Engineer: The target is cytochrome c from Hyphomicrobiales: MAWKWTARSLFAAAAVGGLTLMPLAAFTQVNAPSQKHEPYVPRLGDIMETMQLRHFKLWFSGRLGNWDLAEYELGQMRASFQDALTLYPGIPVADMSSMTEPARLIGEAIQEKNGPKFATAFKDMTDACNACHHSIGRGFIVVQVPTSSPFSNQSFAPPAK
The starting design is a 63-residue minibinder: MTREEKMAEFAAYGAYLAEQRKILSAELQRQGGLTPQLRKEFSLLFDDFEEFDRDFRKFLKEQ

A model of the two together, with the target as the first chain:
């Protein structure tokens, strides 16, 4: 009895030409939300409220020499600004440039632990915030260097050793 | 490369980056939301804008 197809039938179905050219079935995302609902996109004002919190916390952390917290808050501000630029294409590219230089100098001041440089660069960034508000028709929104903390529930001083 | 040729390169790259922003913004609007892939593409584009701004400022300062 000539049974010569056991290995041949397993690998002759190799369908090397046929099956290897056919795509696998597409996988459906089980947890995908309904496409009939508009996804939640934060309003520009919601993003700017987050930016305001970071602006306060960056100032007090840098002024008190909590450089780890200052670095964290600067990173969070950059992320929020990138979200604004991503979600709101009406914000001009030139306003991005006006923010990047002061933010870079704040980052340098944090690495150098340089209080006076930090304060100067923070003021320049605050001016850039207001310049952007003017350029997008929101000049009635004026931010300033903070004078007092609204956070009774957070310490901005460096942690105790 | 001449100063004028270098200026033209900066202008062309700046225009390219601005065009990429328009393309990504149109795709964001078409999708109706920010996918992980599109978020990554925007992040990379803004990194390129920051590098471009830094390089251009350096070039102008050296003149």
């Amino acid at each position: 009895m000539a049974w010569k197809w056991t290995a041949r039938s397993l690998f002759a179905a190799a369908a090397v030409g046929g099956l290897t050219l056919m795509p696998l079935a597409a996988f459906t995302q089980v947890n995908a939300p309904s496409q009939k609902h508009e996804p939640y996109v934060p309003r520009l004002g919601d993003i700017m409220e987050t930016m305001q919190l970071r602006h306060f916390k960056l100032w007090f952390s840098g002024r008190l020499g909590n450089w780890d917290l200052a670095e964290y808050e600067l990173g969070q501000m950059r992320a929020s600004f990138q979200d604004a630029l991503t979600l709101y294409p009406g914000i001009p590219v030139a306003d991005m440039s006006s923010m990047t230089e002061p933010a870079r100098l704040i980052g340098e001041a944090i690495q150098e632990k340089n209080g006076p440089k930090f304060a100067t660069a923070f003021k320049d960034m605050t001016d850039a915030c207001n310049a952007c508000h003017h350029s997008i028709g929101r000049g009635f929104i004026v931010v300033q260097v903070p004078t007092s903390s609204p956070f009774s529930n957070q310490s901005f001083a460096p942690p105790a050793k | 490369m001449t100063r004028e040729e270098k200026m033209a390169e900066f202008a062309a790259y700046g225009a390219y980056l601005a065009e990429q922003r328009k393309i990504l913004s149109a795709e964001l609007q078409r999708q109706g939301g920010l996918t992980p892939q599109l978020r990554k593409e925007f992040s990379l584009l803004f990194d390129d804008f920051e590098e471009f701004d830094r390089d251009f400022r350096k070039f102008l300062k050296e003149q």
What is the site like?

Analyst: It includes a helical stretch of the target from Arg78 to Leu87, the loop around Pro89, and another helical stretch from Val93 to Arg104, along with the N-terminal region and a loop from His37 to Val41. The binder has two helices joined by a short loop, and initially no reliable bound pose. All structures and binding effects here come from computation, not measurement.

Engineer: Do the binder substitutions Leu34Thr and Ser43Ala weaken or strengthen association with the target?

Analyst: They are predicted to weaken it. Position 34 in the loop becomes smaller and more polar, and position 43 in the second helix loses a hydroxyl. Neither design docks convincingly, so contacts cannot explain the drop.

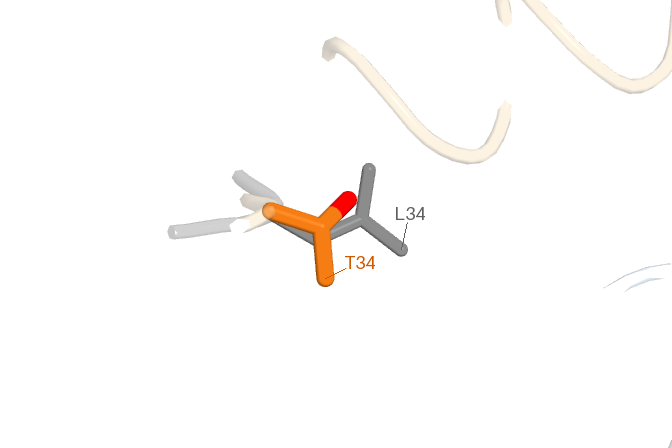
Leu34Thr, with no target residue near enough to draw; close-ups show old side chains in gray, new ones in orange and target residues in blue. Only one of the repeated predictions is pictured each time, with dashes for its possible hydrogen bonds; some don't hold up in repeat predictions, and the text doesn't count them.

Engineer: Do Arg21Glu and Phe42Tyr compromise binding relative to the start?

Analyst: Yes, the prediction is worse. One reverses a charge in the first helix, and the other adds a hydroxyl to a ring in the second. The pose stays uncertain, and their effects cannot be separated.

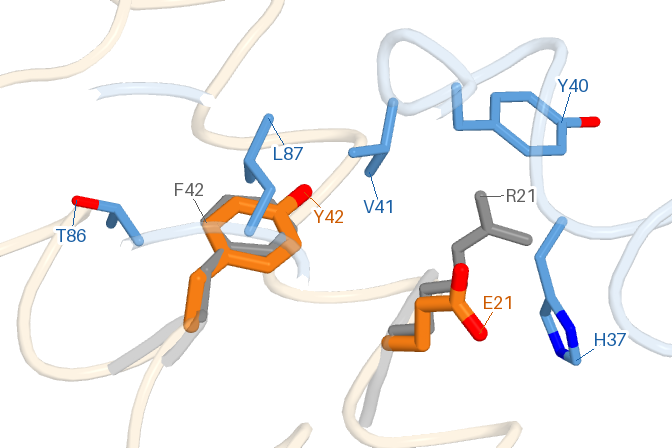
Arg21Glu and Phe42Tyr, with the target's His37, Tyr40, Val41, Thr86 and Leu87.

Engineer: Would Arg54His be a gain or a loss for binding?

Analyst: Neither, as modelled. The histidine, in the second helix, rests against the target's Arg104 and hydrogen bonds to it, where the arginine had no dependable placement. A mostly neutral ring is a reasonable neighbor for a positive charge, but the contact brings no clear advantage, so we keep the starting design.

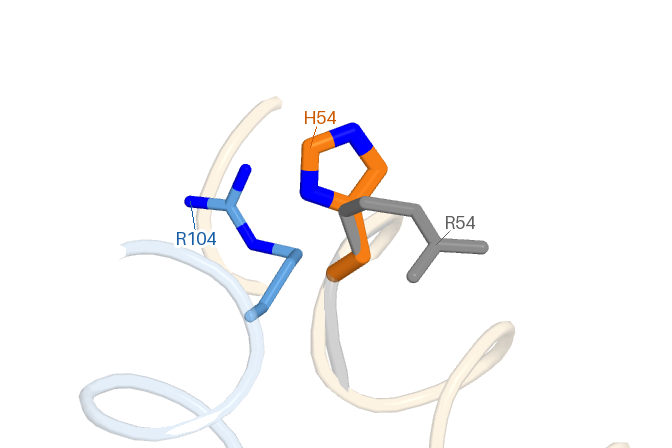
Arg54His, with the target's Arg104.

Engineer: How does Arg57Tyr change affinity?

Analyst: It lowers the predicted affinity. An aromatic ring replaces a flexible, positive side chain late in the second helix. With no trustworthy pose for either version, the cause is unclear.

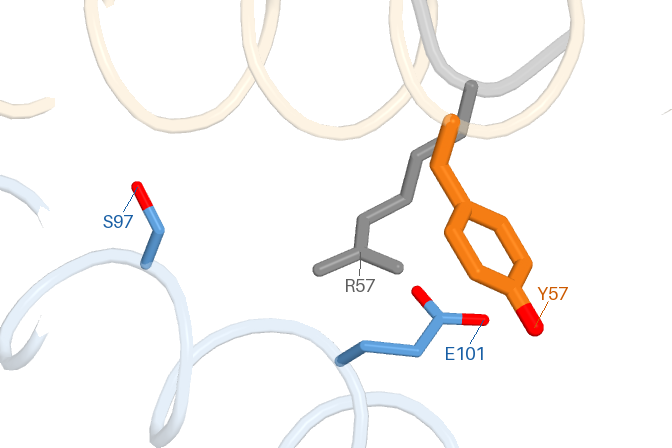
Arg57Tyr, with the target's Ser97 and Glu101.

Engineer: Give a verdict on Arg21His: tighter, looser or the same?

Analyst: Looser, by prediction. Histidine has less reach than arginine and is usually uncharged. Both replacements at this first-helix position have now accompanied a decline, though there is no defined interface to show why.

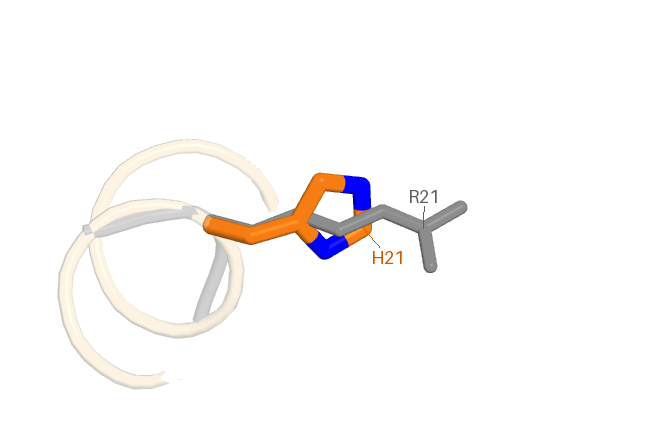
Arg21His, with no target residue near enough to draw.

Engineer: Do Leu28Phe, Gly33Lys and Asp53Ser together weaken or strengthen association?

Analyst: They weaken the computed association. The first helix gains bulk, the loop trades a flexible glycine for a charged residue, and the second helix loses an acid. Docking remains unresolved, and no one substitution can be blamed.

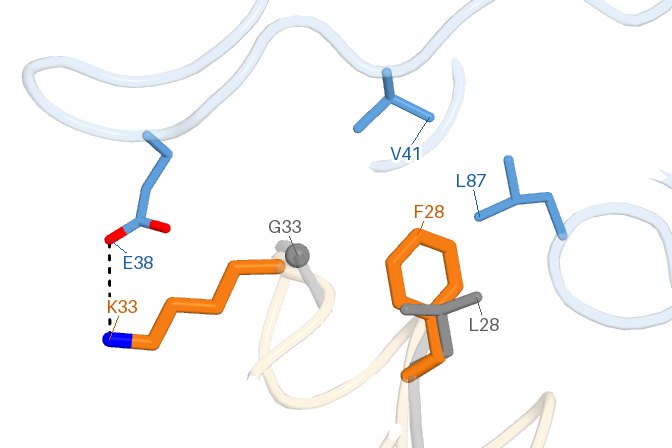
Leu28Phe and Gly33Lys, with the target's Glu38, Val41 and Leu87.

Engineer: Does Leu28Met compromise binding?

Analyst: No, it is predicted to roughly match the start. One hydrophobic side chain replaces another of similar size in the first helix, and the binder still finds no settled position. The starting sequence remains the best design so far.

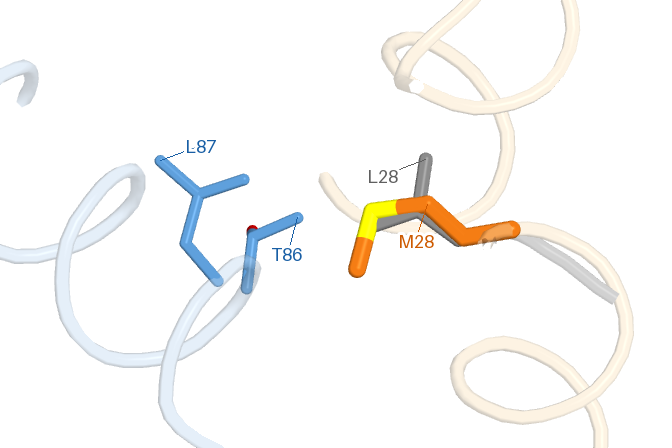
Leu28Met, with the target's Thr86 and Leu87.

Engineer: Would Ser43Arg with Phe46Trp be a gain or a loss?

Analyst: A large predicted gain. A defined pose appears, with Trp46 in the second helix lying against the target's Gln82, Leu85, Thr86 and Met96 and hydrogen bonding to Thr86. Nearby Arg43 only grazes Gln82. Tryptophan offers a broader ring than phenylalanine and an NH donor, which plausibly suits this partly hydrophobic, partly polar patch. Neither substitution is tested alone, so the credit belongs to the pair, and both carry forward.

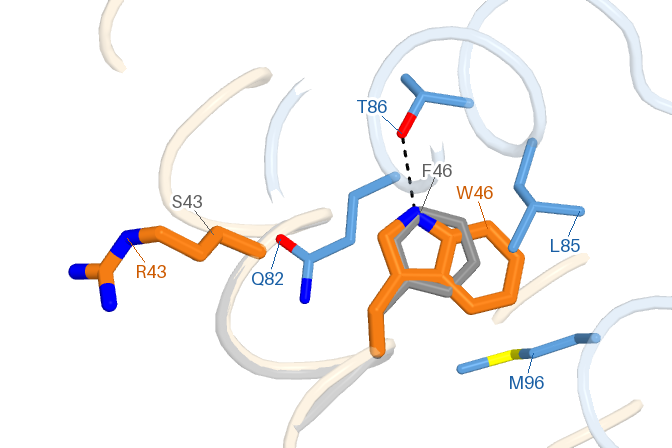
Phe46Trp and Ser43Arg, with the target's Gln82, Leu85, Thr86 and Met96.

Engineer: On that new background, how do Leu34Met and Glu41Val change affinity?

Analyst: They lower it sharply in the prediction. Leu34 in the loop sits against the target's Thr86 and Leu87, whereas methionine just brushes Thr86. In the second helix, Glu41 only skims the target's Ala13, while valine meets Ala12 and Val16. The pose shifts: the binder's Glu9 reaches Trp3, its Leu24 reaches Val16, and its Glu51 forms a salt bridge with Arg8. Those new contacts may come at the expense of a better fit around Thr86 and Leu87.

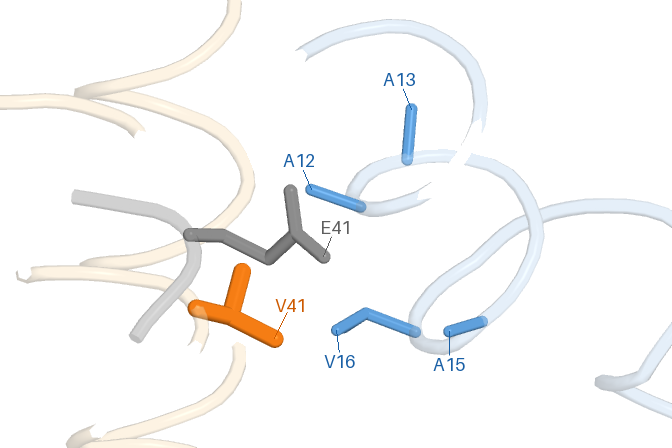
Glu41Val, with the target's Ala12, Ala13, Ala15 and Val16.

Engineer: Your verdict on Asp53Gly with Arg57Glu?

Analyst: Much looser, as computed. Both positions lie in the second helix. Asp53 hydrogen bonds to the target's Ser97, while Arg57 bonds to that serine's side chain and backbone and lies against Glu101. The variant has no reliable pose. Glycine removes a hydrogen-bonding group and can destabilize a helix, and glutamate would put a negative charge near Glu101. Either could contribute.

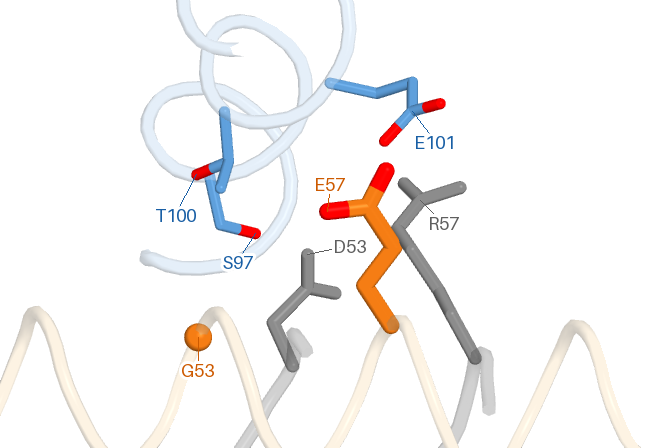
Arg57Glu and Asp53Gly, with the target's Ser97, Thr100 and Glu101.

Engineer: Do Lys6Leu and Leu34His weaken or strengthen association?

Analyst: They weaken it greatly in the model, and the defined pose disappears. Lys6, in the first helix, has no consistent contact with the target, whereas Leu34 covers the target's Thr86 and Leu87. A polar ring may fit poorly there, although an indirect effect from position 6 remains possible.

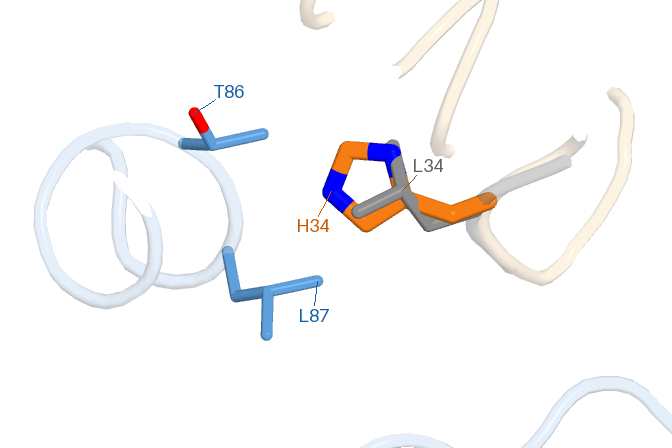
Leu34His, with the target's Thr86 and Leu87.

Engineer: Do Arg21Trp and Leu44Ile compromise binding relative to the best design so far?

Analyst: Yes, severely, according to the prediction. Arg21 hydrogen bonds to the backbone of the target's Leu85 and Ile91 and lies along Pro89 and Val93. Leu44, in the second helix, makes no lasting contact. With both changed, the binder no longer docks convincingly. Arginine can reach several backbone carbonyls at once, which tryptophan, histidine and glutamate cannot readily imitate. That could explain why all three appear in poorer designs, though isoleucine may also strain the helix here.

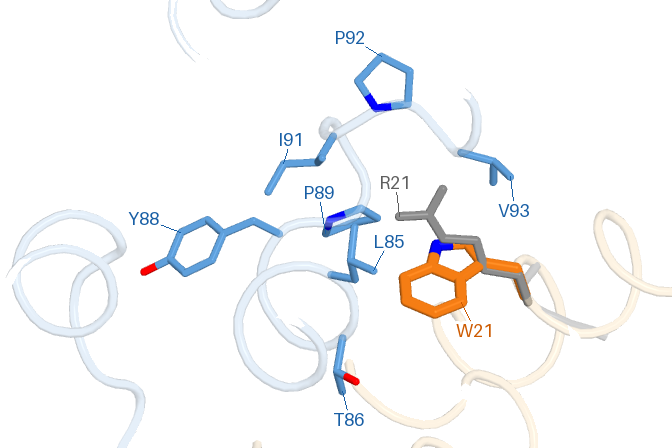
Arg21Trp, with the target's Leu85, Pro89, Ile91, Val93 and neighboring residues.

Engineer: Would Gly32Lys with Arg43Pro be a gain or a loss?

Analyst: A large predicted loss. Gly32 in the loop lightly contacts the target's Pro39 and Val41, and Arg43 lightly contacts Gln82, yet changing them leaves the pose unresolved. The damage may be to the binder's shape: proline disrupts helices, and lysine cannot adopt every turn available to glycine.

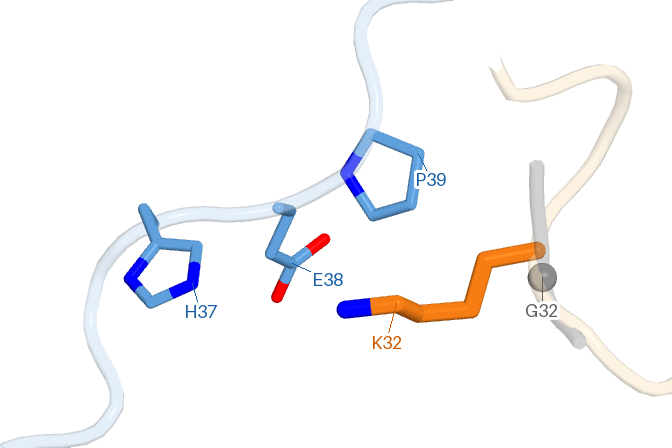
Gly32Lys, with the target's His37, Glu38 and Pro39.

Engineer: How does Phe42Gly change affinity?

Analyst: It raises the predicted affinity. Phe42, in the second helix, presses on the target's Thr86, which glycine scarcely reaches. The pose shifts, bringing the binder's Leu24 and Leu28 onto Thr86 while Leu34 leaves that residue. The binder's Phe10 also meets the target's Trp5. Removing the ring may let the first helix settle closer, so a side chain can make contact and still be in the way. Gly42 joins the best design so far.

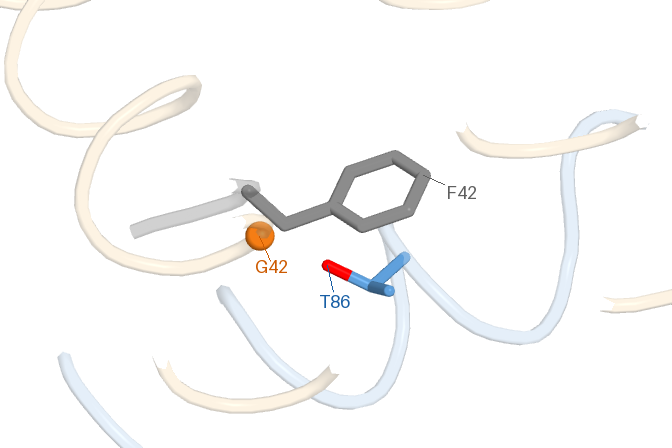
Phe42Gly, with the target's Thr86.

Engineer: Tighter, looser or the same for Ser25Thr, Phe52Asn and Arg54His?

Analyst: Tighter, in the prediction. In the first helix, Thr25 nestles against the target's Pro89, which serine only grazes, perhaps thanks to the added methyl group. In the second, Asn52 gives up phenylalanine's faint contact with the target's Trp5. His54 keeps arginine's contact with the target's Arg104 and adds a hydrogen bond, possibly easing charge repulsion too. The binder's Trp46 gains Val93, while its Phe10 loses Trp5.

Arg54His alone made little difference on the starting background, and none of the three is isolated on this one. They carry forward as a group.

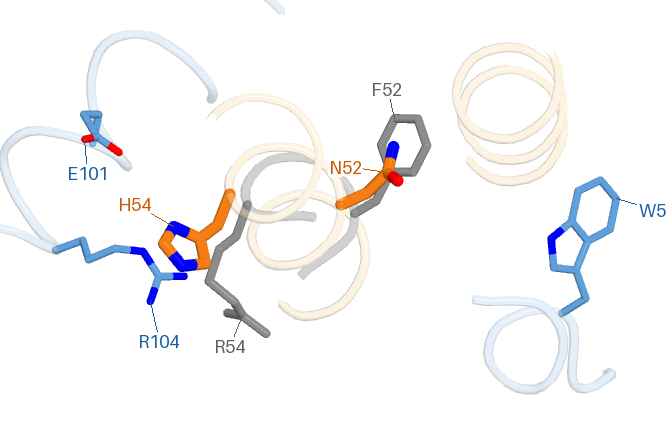
Arg54His and Phe52Asn, with the target's Trp5, Glu101 and Arg104.

Engineer: Does Leu34Ile weaken or strengthen association?

Analyst: It does neither appreciably, as modelled. Both residues contact the target's Tyr40 and Leu87 and make a backbone-to-backbone hydrogen bond with Tyr40. Isoleucine adds contact with the target's Pro42, while the binder's Glu27 loses its contact with Phe11. A branched hydrocarbon of the same size seems to serve equally well, and Leu34 stays.

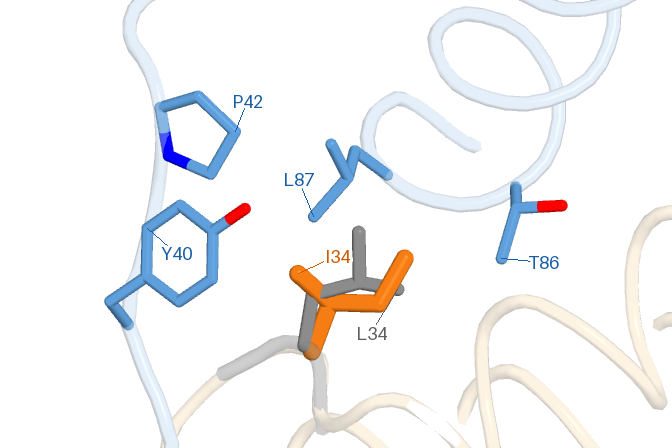
Leu34Ile, with the target's Tyr40, Pro42, Thr86 and Leu87.

Engineer: Which design comes out best overall?

Analyst: The one carrying Ser25Thr, Phe42Gly, Ser43Arg, Phe46Trp, Phe52Asn and Arg54His. It has a confidently modelled interface and is predicted to bind far better than the start: MTREEKMAEFAAYGAYLAEQRKILTAELQRQGGLTPQLRKEGRLLWDDFEENDHDFRKFLKEQ

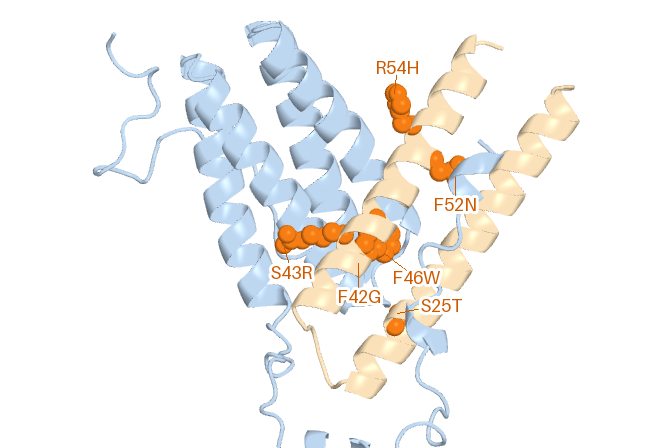
The final complex, with the target in pale blue, the binder in pale orange and side chains that differ from the start as orange spheres.

Engineer: What does this target want from a binder?

Analyst: The predictions favor a hydrophobic center with polar contacts around it. The binder's Trp46 covers the target's Leu85, Val93 and Met96 and hydrogen bonds to Thr86, with Phe49 also against Val93 and Met96. Glycine at binder position 42 appears to leave room for Leu24 and Leu28 to meet Thr86 and Leu87. Position 34 suits leucine or isoleucine against the target's Tyr40 and Leu87, and Thr25 fits against Pro89.

Around that center, the binder's Arg21 bonds to the backbone of Leu85 and Ile91, Asp53 and Arg57 hold Ser97, and His54 pairs with Arg104. Complementary charges complete the modelled interface: the binder's Arg39 and Arg43 meet Asp83, Asp47 and Glu50 meet Arg78, Asp48 meets Arg8, and Asp55 meets Lys4. Most of these salt bridges are not probed by any round.

The predictions argue against replacing Arg21 or Arg57, or keeping a bulky ring at 42. With less certainty, because the substitutions come in combinations, they also disfavor removing Asp53, putting threonine, methionine or histidine at 34, replacing the loop's glycines with lysine, and introducing proline into the middle of the second helix.